Designing a minibinder for a bacterial PadR domain

The target is the N-terminal domain of a bacterial protein from the PadR family of transcription regulators.

Target sequence: MTPLTPAAFALLLALTEGEQHGYRLIADVERLTGGTLVLGPGTLYRTLQRLRVDGMVEESGTDEEAVRADRRAERRRSYRITPTGSRAVRDEARRLANLLSSETARAVLRSDERGER

The site includes the target's helical residues G22, Y23, I26, E30, P41 to R46, Q49 and R72, along with the loop segments V38 to G40 and R75 to R77. The binder has 64 residues and meets this surface with two helices.

Starting binder: PSLEEIIEEFMDEFFDLFEENMDEIDELAEEGDDADEFEDIREDIEEAFDEIFFALREIKKALQ

Predicted complex (target, then binder):
């Protein structure tokens, strides 16, 4: 399994919370990464296209119910995670958890904790 | 609405418009044999929109 880029992982993770419009995904990724990753529209679009080509996300198009709920929804596109995408984000999360479980990673974290008050 | 809310709404609408335009560019690229040229144009447009977005984000931060 090829590792996901940080942007791709964060986007898929955000989409596990539900379908979402692109601009909101920028905010979701920033929130989930604690402010360390702020995607621009170009990077977001390119990343979503790669995920779509890989079968990990799909476009919902204009949702008739969303249009009724939000008068500006007629221009808005939603994205949703696919089963392939769900498996990919789980595999990546497991890979990262394994790395963080290593004694080397734990030693790094313990050193950082001693430096904090 | 406050100025921050106006900028936020603009940024939201800006992304929707960007997506539509990029879809049109991708459709044109699929119709021709000029794939390399369209990829360069796509990259330039993406970079330009990112620059505008981050400039607006900085303005919004300054208002906070």
């Amino acid at each position: 399994m090829t590792p996901l880029t940080p942007a791709a992982f964060a986007l898929l993770l955000a989409l596990t919370e539900g379908e979402q419009h692109g601009y909101r995904l920028i905010a979701d990724v920033e929130r989930l990464t604690g402010g360390t990753l702020v995607l621009g529209p170009g990077t977001l679009y390119r990343t979503l296209q790669r995920l779509r080509v890989d079968g990990m996300v799909e476009e919902s198009g204009t949702d008739e119910e969303a249009v009724r709920a939000d008068r500006r929804a007629e221009r808005r596109r939603s994205y949703r995670i696919t089963p392939t995408g769900s498996r990919a984000v789980r595999d990546e999360a497991r890979r990262l958890a394994n790395l963080l479980s290593s004694e080397t990673a734990r030693a790094v974290l313990r050193s950082d904790e001693r430096g904090e008050r | 609405p406050s100025l921050e809310e106006i900028i936020e709404e603009f940024m939201d609408e800006f992304f929707d418009l960007f997506e539509e335009n990029m879809d049109e560019i991708d459709e044109l690229a699929e119709e021709g044999d000029d794939a390399d040229e369209f990829e360069d144009i796509r990259e330039d447009i993406e970079e330009a929109f990112d620059e505008i977005f981050f400039a607006l984000r900085e303005i919004k931060k300054a208002l906070q």

All structures and effects described here are unverified predictions from a structural model, with nothing measured. Each step mutates the current lead, initially the starting binder, and is compared with it.

Q: Judge the F53K variant: does predicted binding to the target drop?

A: Yes, it drops, and the lead stays. On the binder's second helix, F53 rests against the target's Y23, I26, G40 and P41. With lysine, the model cannot place the binder reliably. A charged, flexible chain is probably a poor substitute for a ring on this largely nonpolar patch.

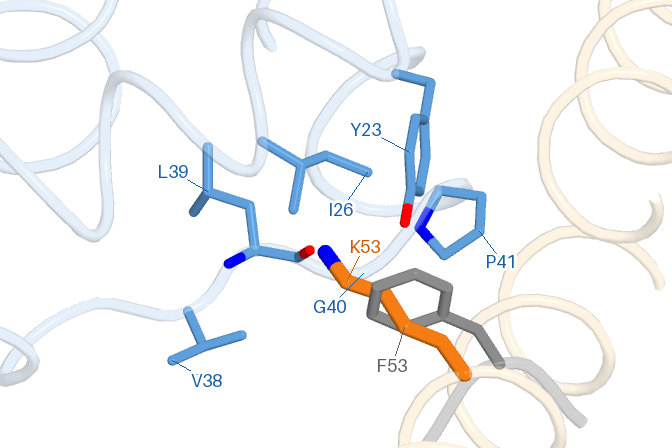
F53K, laid onto the earlier design's pose, with the old side chain gray, the new one orange and target residues, including Y23, I26 and P41, blue. Dashes in these pictures mark polar contacts in a single prediction; the text goes by what most predictions agree on, which may be fewer bonds.

Q: Does D50P reduce modelled binding to the target?

A: Yes, it reduces it, and the mutation is dropped. D50, also on the second helix, lies against target G40 and hydrogen-bonds to the backbone of target G42. Proline touches target P41 instead. It cannot make that hydrogen bond and may also distort the helix.

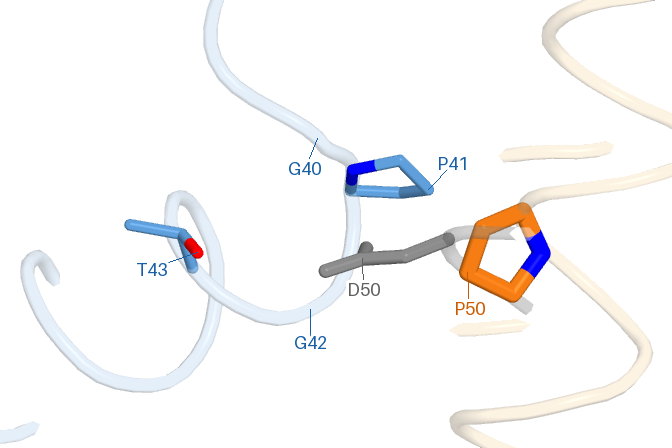
D50P beside target G40, P41, G42 and T43.

Q: Can F15Y be regarded as beneficial for predicted engagement of the target?

A: Yes, it is beneficial, and this variant becomes the current lead. On the first helix, tyrosine keeps phenylalanine's contacts with target G22, Y23, P41 and L44. Binder E19 also gains contact with target Y45 and a salt bridge to target R77. The hydroxyl shows no hydrogen bond of its own, so the benefit may come from a subtle shift in fit.

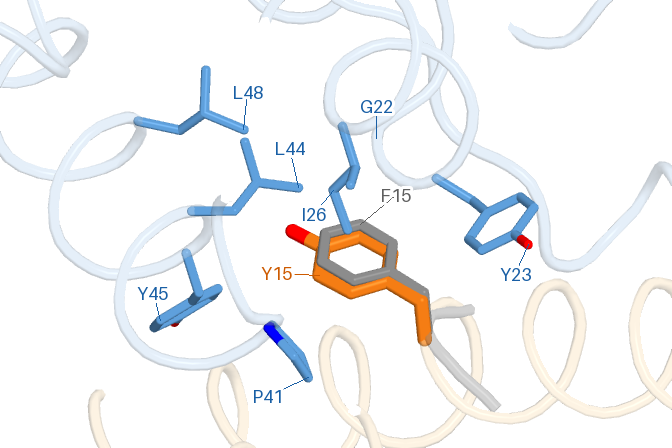
F15Y among target G22, Y23, P41 and L44.

Q: Do D16Y and F53L together render the binder less effective in the model?

A: Yes, less effective, so neither is kept. Binder position 16 trades its salt bridge with target R76 for packing along target R75 to R77. Leucine at 53 still touches target Y23 and P41 but no longer reaches I26. Either the lost charge pair or the smaller side chain could be responsible.

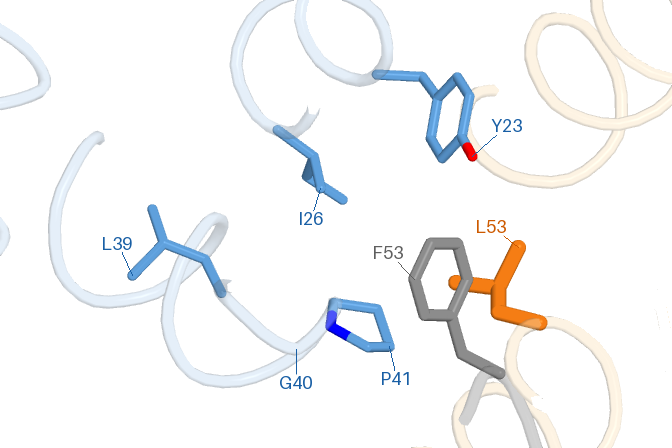
F53L near target Y23, I26 and P41.

Q: Explain how E19Q with D23F changes expected binding.

A: The pair erodes binding and is discarded. Both first-helix acids form salt bridges with target R77, and both replacements give these up while touching target Y45 and R77. Q19 retains a hydrogen bond to target Y79, but F23 loses the hydrogen bonding to Y45. Removing both charges beside an arginine plausibly costs more than packing repays.

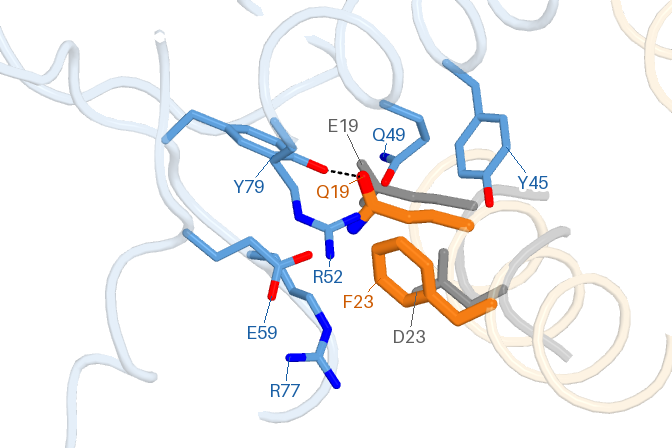
E19Q and D23F near target Y45, R77 and Y79.

Q: Estimate whether D12G, F18W and F53L together improve, impair or maintain binding.

A: They likely impair it severely, and the lead is unchanged. No dependable pose emerges. In the lead, binder D12 touches target Y23 and pairs with R76, while binder F18 lies on target P41, G42 and Y45. Glycine may loosen the helix, tryptophan may crowd its neighbors and leucine may underfill the site at 53, but their effects cannot be separated.

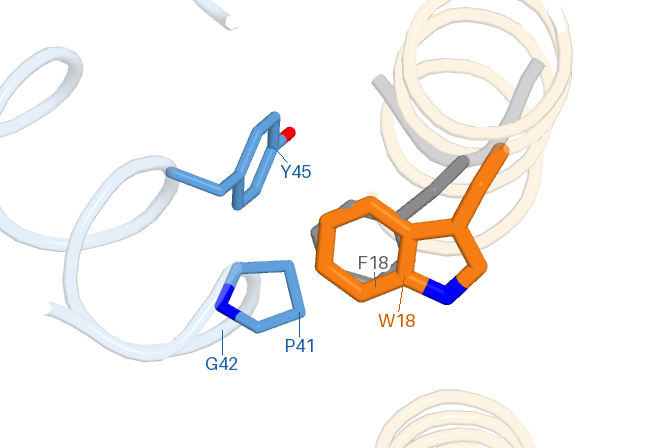
F18W beside target P41, G42 and Y45.

Q: Judge the D23S variant: does computed binding drop?

A: No, it holds about steady, and the lead keeps D23. Serine replaces the aspartate's salt bridge to target R77 with a hydrogen bond and loses its bonds to target Y45. Binder E19 also loses its bridge to R77. These charge pairs therefore seem dispensable here, which weakens the charge explanation for E19Q with D23F.

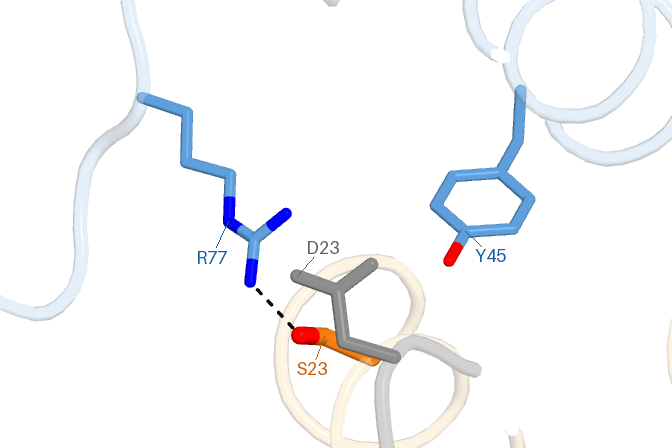
D23S beside target Y45 and R77.

Q: Does combining E8Q with Y15R reduce predicted binding?

A: Yes, it reduces it sharply, and both are dropped. The model finds no convincing arrangement for the complex. In the lead, binder E8 hydrogen-bonds to target Y23 and pairs with R24, while binder Y15 nestles against target P41 and L44. Arginine would bring charge into that nonpolar spot, though losing the acid may matter too.

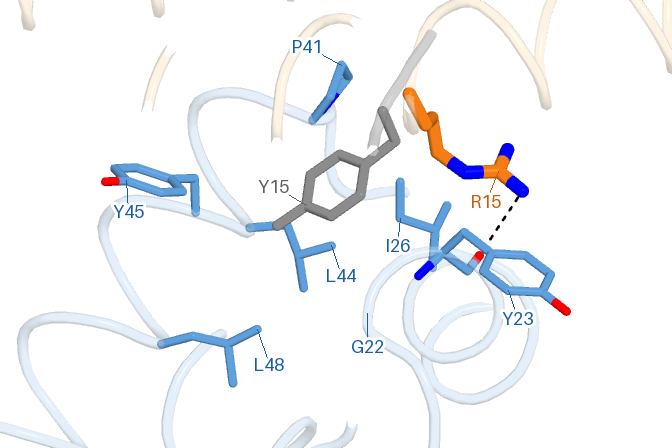
Y15R among target G22, Y23, P41 and L44.

Q: Can F53M be regarded as beneficial for modelled engagement of the target?

A: No, it is detrimental, so F53 stays. Like leucine, methionine touches target Y23 and P41 but misses I26. The neighboring binder F54 also loses contact with target V38 and G40. Hydrophobicity alone seems insufficient at 53, where a broad ring may be needed to span the patch.

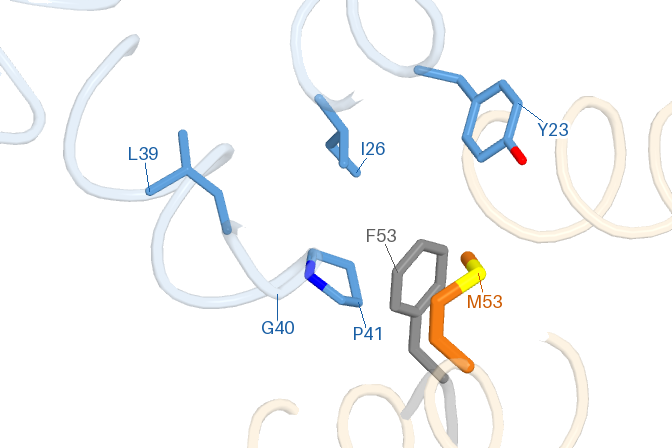
F53M near target Y23, I26, G40 and P41.

Q: Do E8V, E19Y and D50S render the binder less effective at its predicted site?

A: Yes, far less effective, and none is carried forward. The binder has no trustworthy placement. The lead uses these acids in separate places: E8 at target Y23 and R24, E19 at target R77 and Y79, and D50 at the backbone of target G42. Disturbing them all at once may be too much, but no single cause stands out.

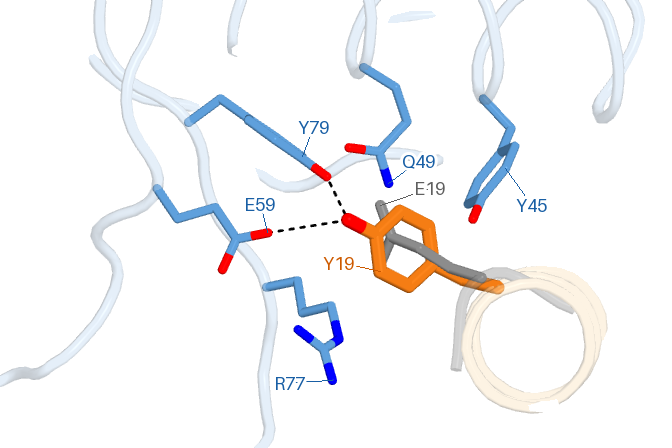
E19Y near target Y45, R77 and Y79.

Q: Explain briefly how E46M with F54M changes computed binding.

A: The pair boosts binding and gives a new current lead. On the second helix, M46 gives up a salt bridge to target R46 but keeps touching target G42 and R46 and adds Y45. M54 keeps target V38 and exchanges G40 for L39. Binder Y15 now reaches target I26, and binder R42 hydrogen-bonds to target Q49. Better nonpolar fit may outweigh the lost charge pair, although neither mutation is tested alone.

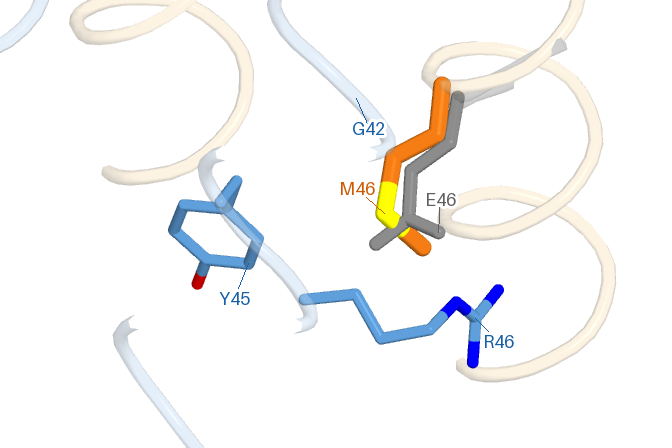
E46M against target G42, Y45 and R46.

Q: Estimate whether E19H with F49M improves, impairs or maintains binding.

A: The pair likely impairs it greatly and is not kept. In this lead, binder E19 only grazes target R77 and Y79, and binder F49 only grazes target P41. H19 packs against target Y45 and R77 and hydrogen-bonds to Y79, while M49 settles onto P41. Binder Y15 loses target I26 and binder M46 loses target Y45, but the contacts do not readily explain so large a decline.

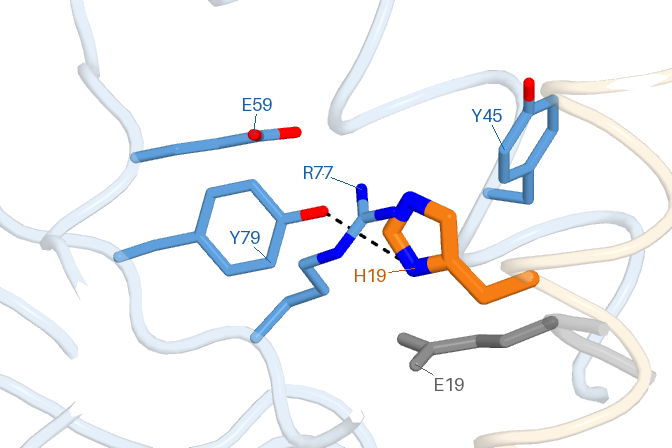
E19H near target Y45, R77 and Y79.

Q: Judge the variant with D12L and M46K: does expected binding drop?

A: Yes, it drops steeply, and the lead stands. L12 touches target H21 and Y23 but cannot keep the salt bridge to R76. K46 retains target G42, loses Y45 and places a positive charge near target R46. Lost attraction and added repulsion could both contribute.

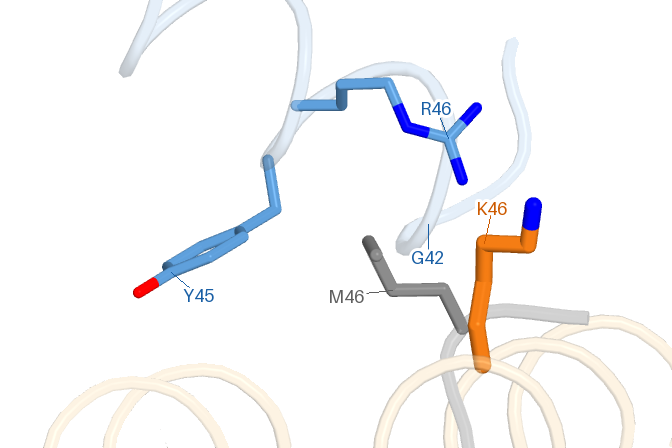
M46K beside target G42, Y45 and R46.

Q: Does Y15S reduce predicted binding to the target?

A: Yes, it reduces it, so Y15 stays. The binder's tyrosine spans target G22, Y23, I26, P41 and L44, whereas serine touches only Y23. New hydrogen bonds elsewhere do not compensate. Both side chains carry a hydroxyl, so the ring's bulk appears to be what serine lacks.

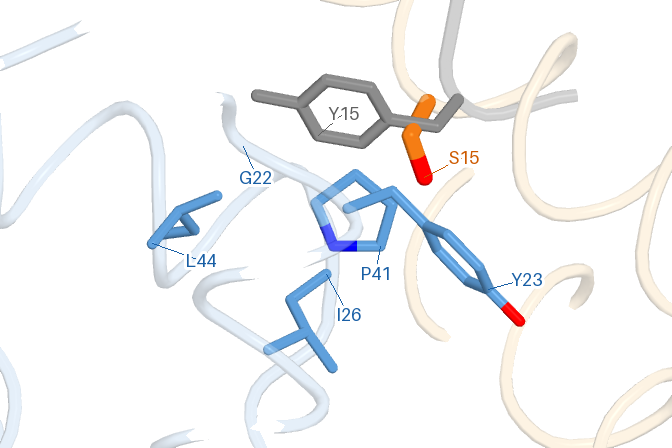
Y15S among target G22, Y23, I26, P41 and L44.

Q: Can R57Y be regarded as beneficial for computed engagement of the target?

A: No, it is highly detrimental and is discarded. Near the end of the second helix, R57 forms a salt bridge with target E30 and leans on target V38. Tyrosine touches both and hydrogen-bonds to E30, but carries no charge. This suggests the charge pair matters, although contacts also shift elsewhere.

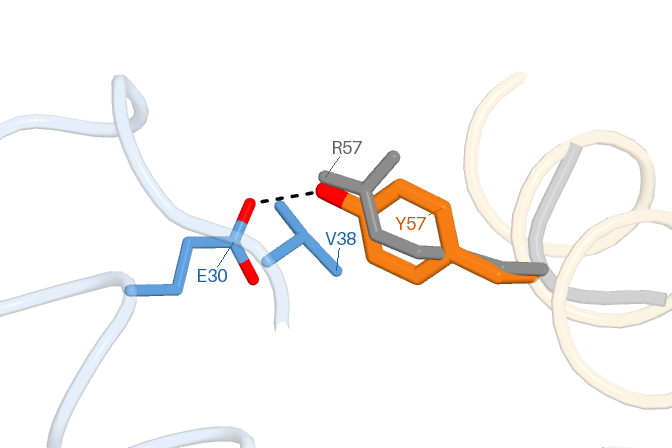
R57Y beside target E30 and V38.

Q: Do M11V and E43D render the binder less effective in the model?

A: Yes, much less effective, and neither is kept. V11 on the first helix still touches target Y23, and D43 on the second still pairs with target R46, so the local contacts do not explain the result. Binder Y15 loses target I26 and binder F18 loses target P41. Both replacements favor helices less than the originals, which might unsettle the fit.

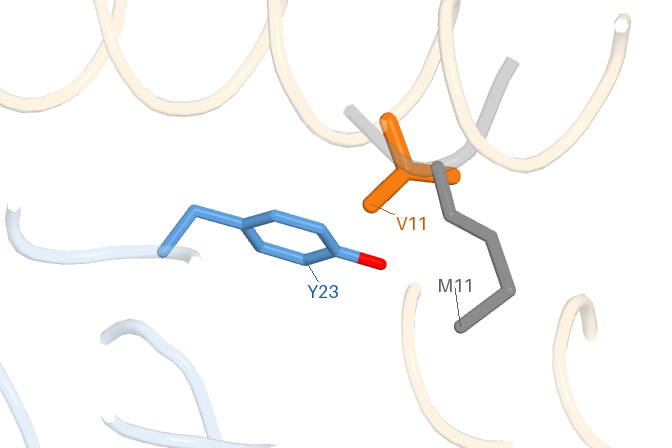
M11V beside target Y23.

Q: Explain how D12E changes predicted binding.

A: It leaves binding about as it is, and the lead retains D12. Glutamate preserves the contact with target Y23 and the salt bridge to R76, and adds a bridge to target R24. Either acid seems to serve, and the extra charge pair brings no clear gain.

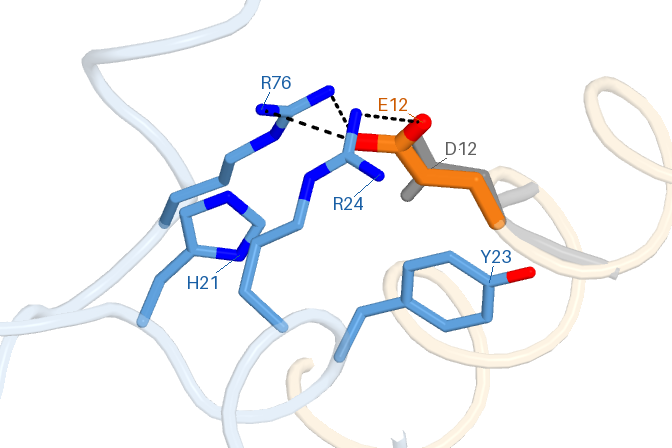
D12E among target Y23, R24 and R76.

Q: Estimate whether D26E, A29L and F53W together improve, impair or maintain binding.

A: They likely improve it, and this variant becomes the current lead. On the first helix, E26 keeps the hydrogen bond to target Y45, now packs against that ring and reaches target R77 with a salt bridge. L29 has no lasting target contact. W53 covers target Y23, I26 and P41 and adds G40, while binder E8 and M11 lose their packing on Y23. The longer acid and larger ring are plausible contributors, but the credit cannot be divided.

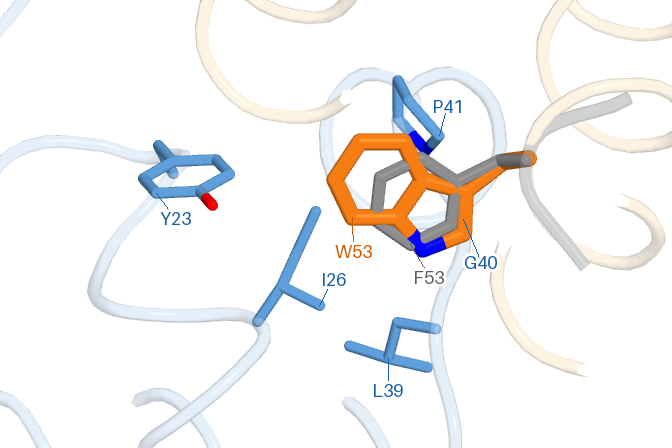
F53W against target Y23, I26, G40 and P41.

Q: Judge the variant with E8I and D12A: does modelled binding drop?

A: Yes, it drops heavily, and both are rejected. The model cannot settle on a pose. In the lead, the backbone of binder E8 hydrogen-bonds to target Y23, and binder D12 touches Y23 and pairs with target R76. Removing both acids probably weakens the attraction to this arginine-rich region.

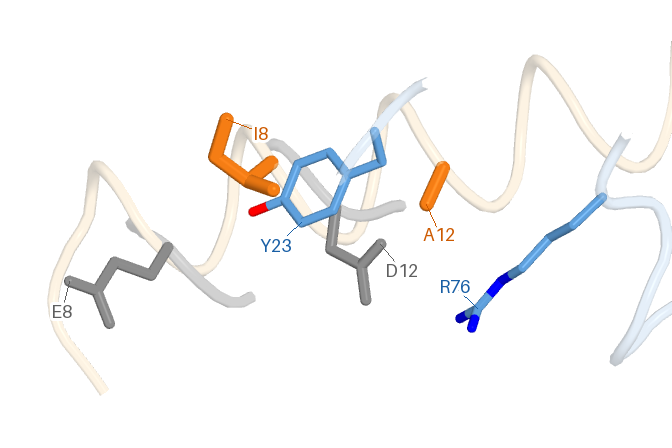
E8I and D12A, laid onto the earlier design's pose, near target Y23 and R76.

The best design overall carries F15Y, D26E, A29L, E46M, F53W and F54M. It is predicted to bind far better than the starting binder, and its modelled interface is confident.

Final binder: PSLEEIIEEFMDEFYDLFEENMDEIEELLEEGDDADEFEDIREDIMEAFDEIWMALREIKKALQ

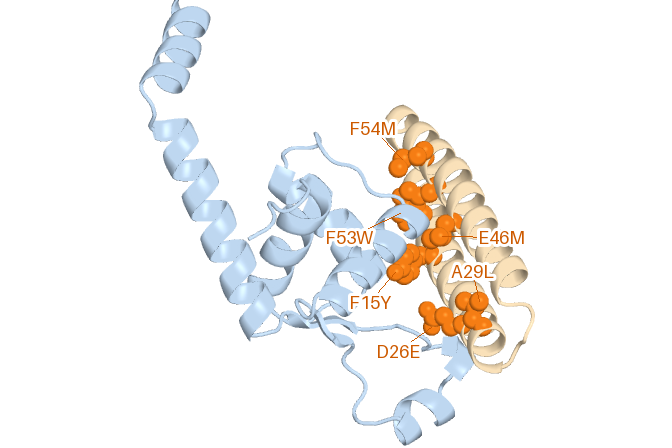
The final complex, with the target pale blue, the binder pale orange and side chains that differ from the start as orange spheres.

The predictions favor large aromatic side chains over the target's Y23, I26 and P41: tyrosine at binder position 15 and phenylalanine or tryptophan at 53. Binder F18 and M22 extend the packing to target Y45. Methionines at binder positions 46 and 54 are favored as a pair, the first beside target Y45 and R46 and the second on target V38 and L39.

Around this core, the predictions favor arginine at binder position 57, opposite target E30, and aspartate at 50, bonded to the backbone of target G42 and T43. Either acid suits binder position 12, opposite target R76. The best design also keeps acids at 8, 16, 19 and 43 and has glutamate at 26, though the evidence comes only from combined mutations. Position 23 tolerates serine.

The predictions argue against a small residue at binder position 15, lysine or methionine at 53, proline at 50 and tyrosine at 57. Less certainly, they discourage a positive charge near target R46 and the removal of several acids at once. Extra contacts alone do not ensure better predicted binding, especially when they come at the expense of the aromatic core.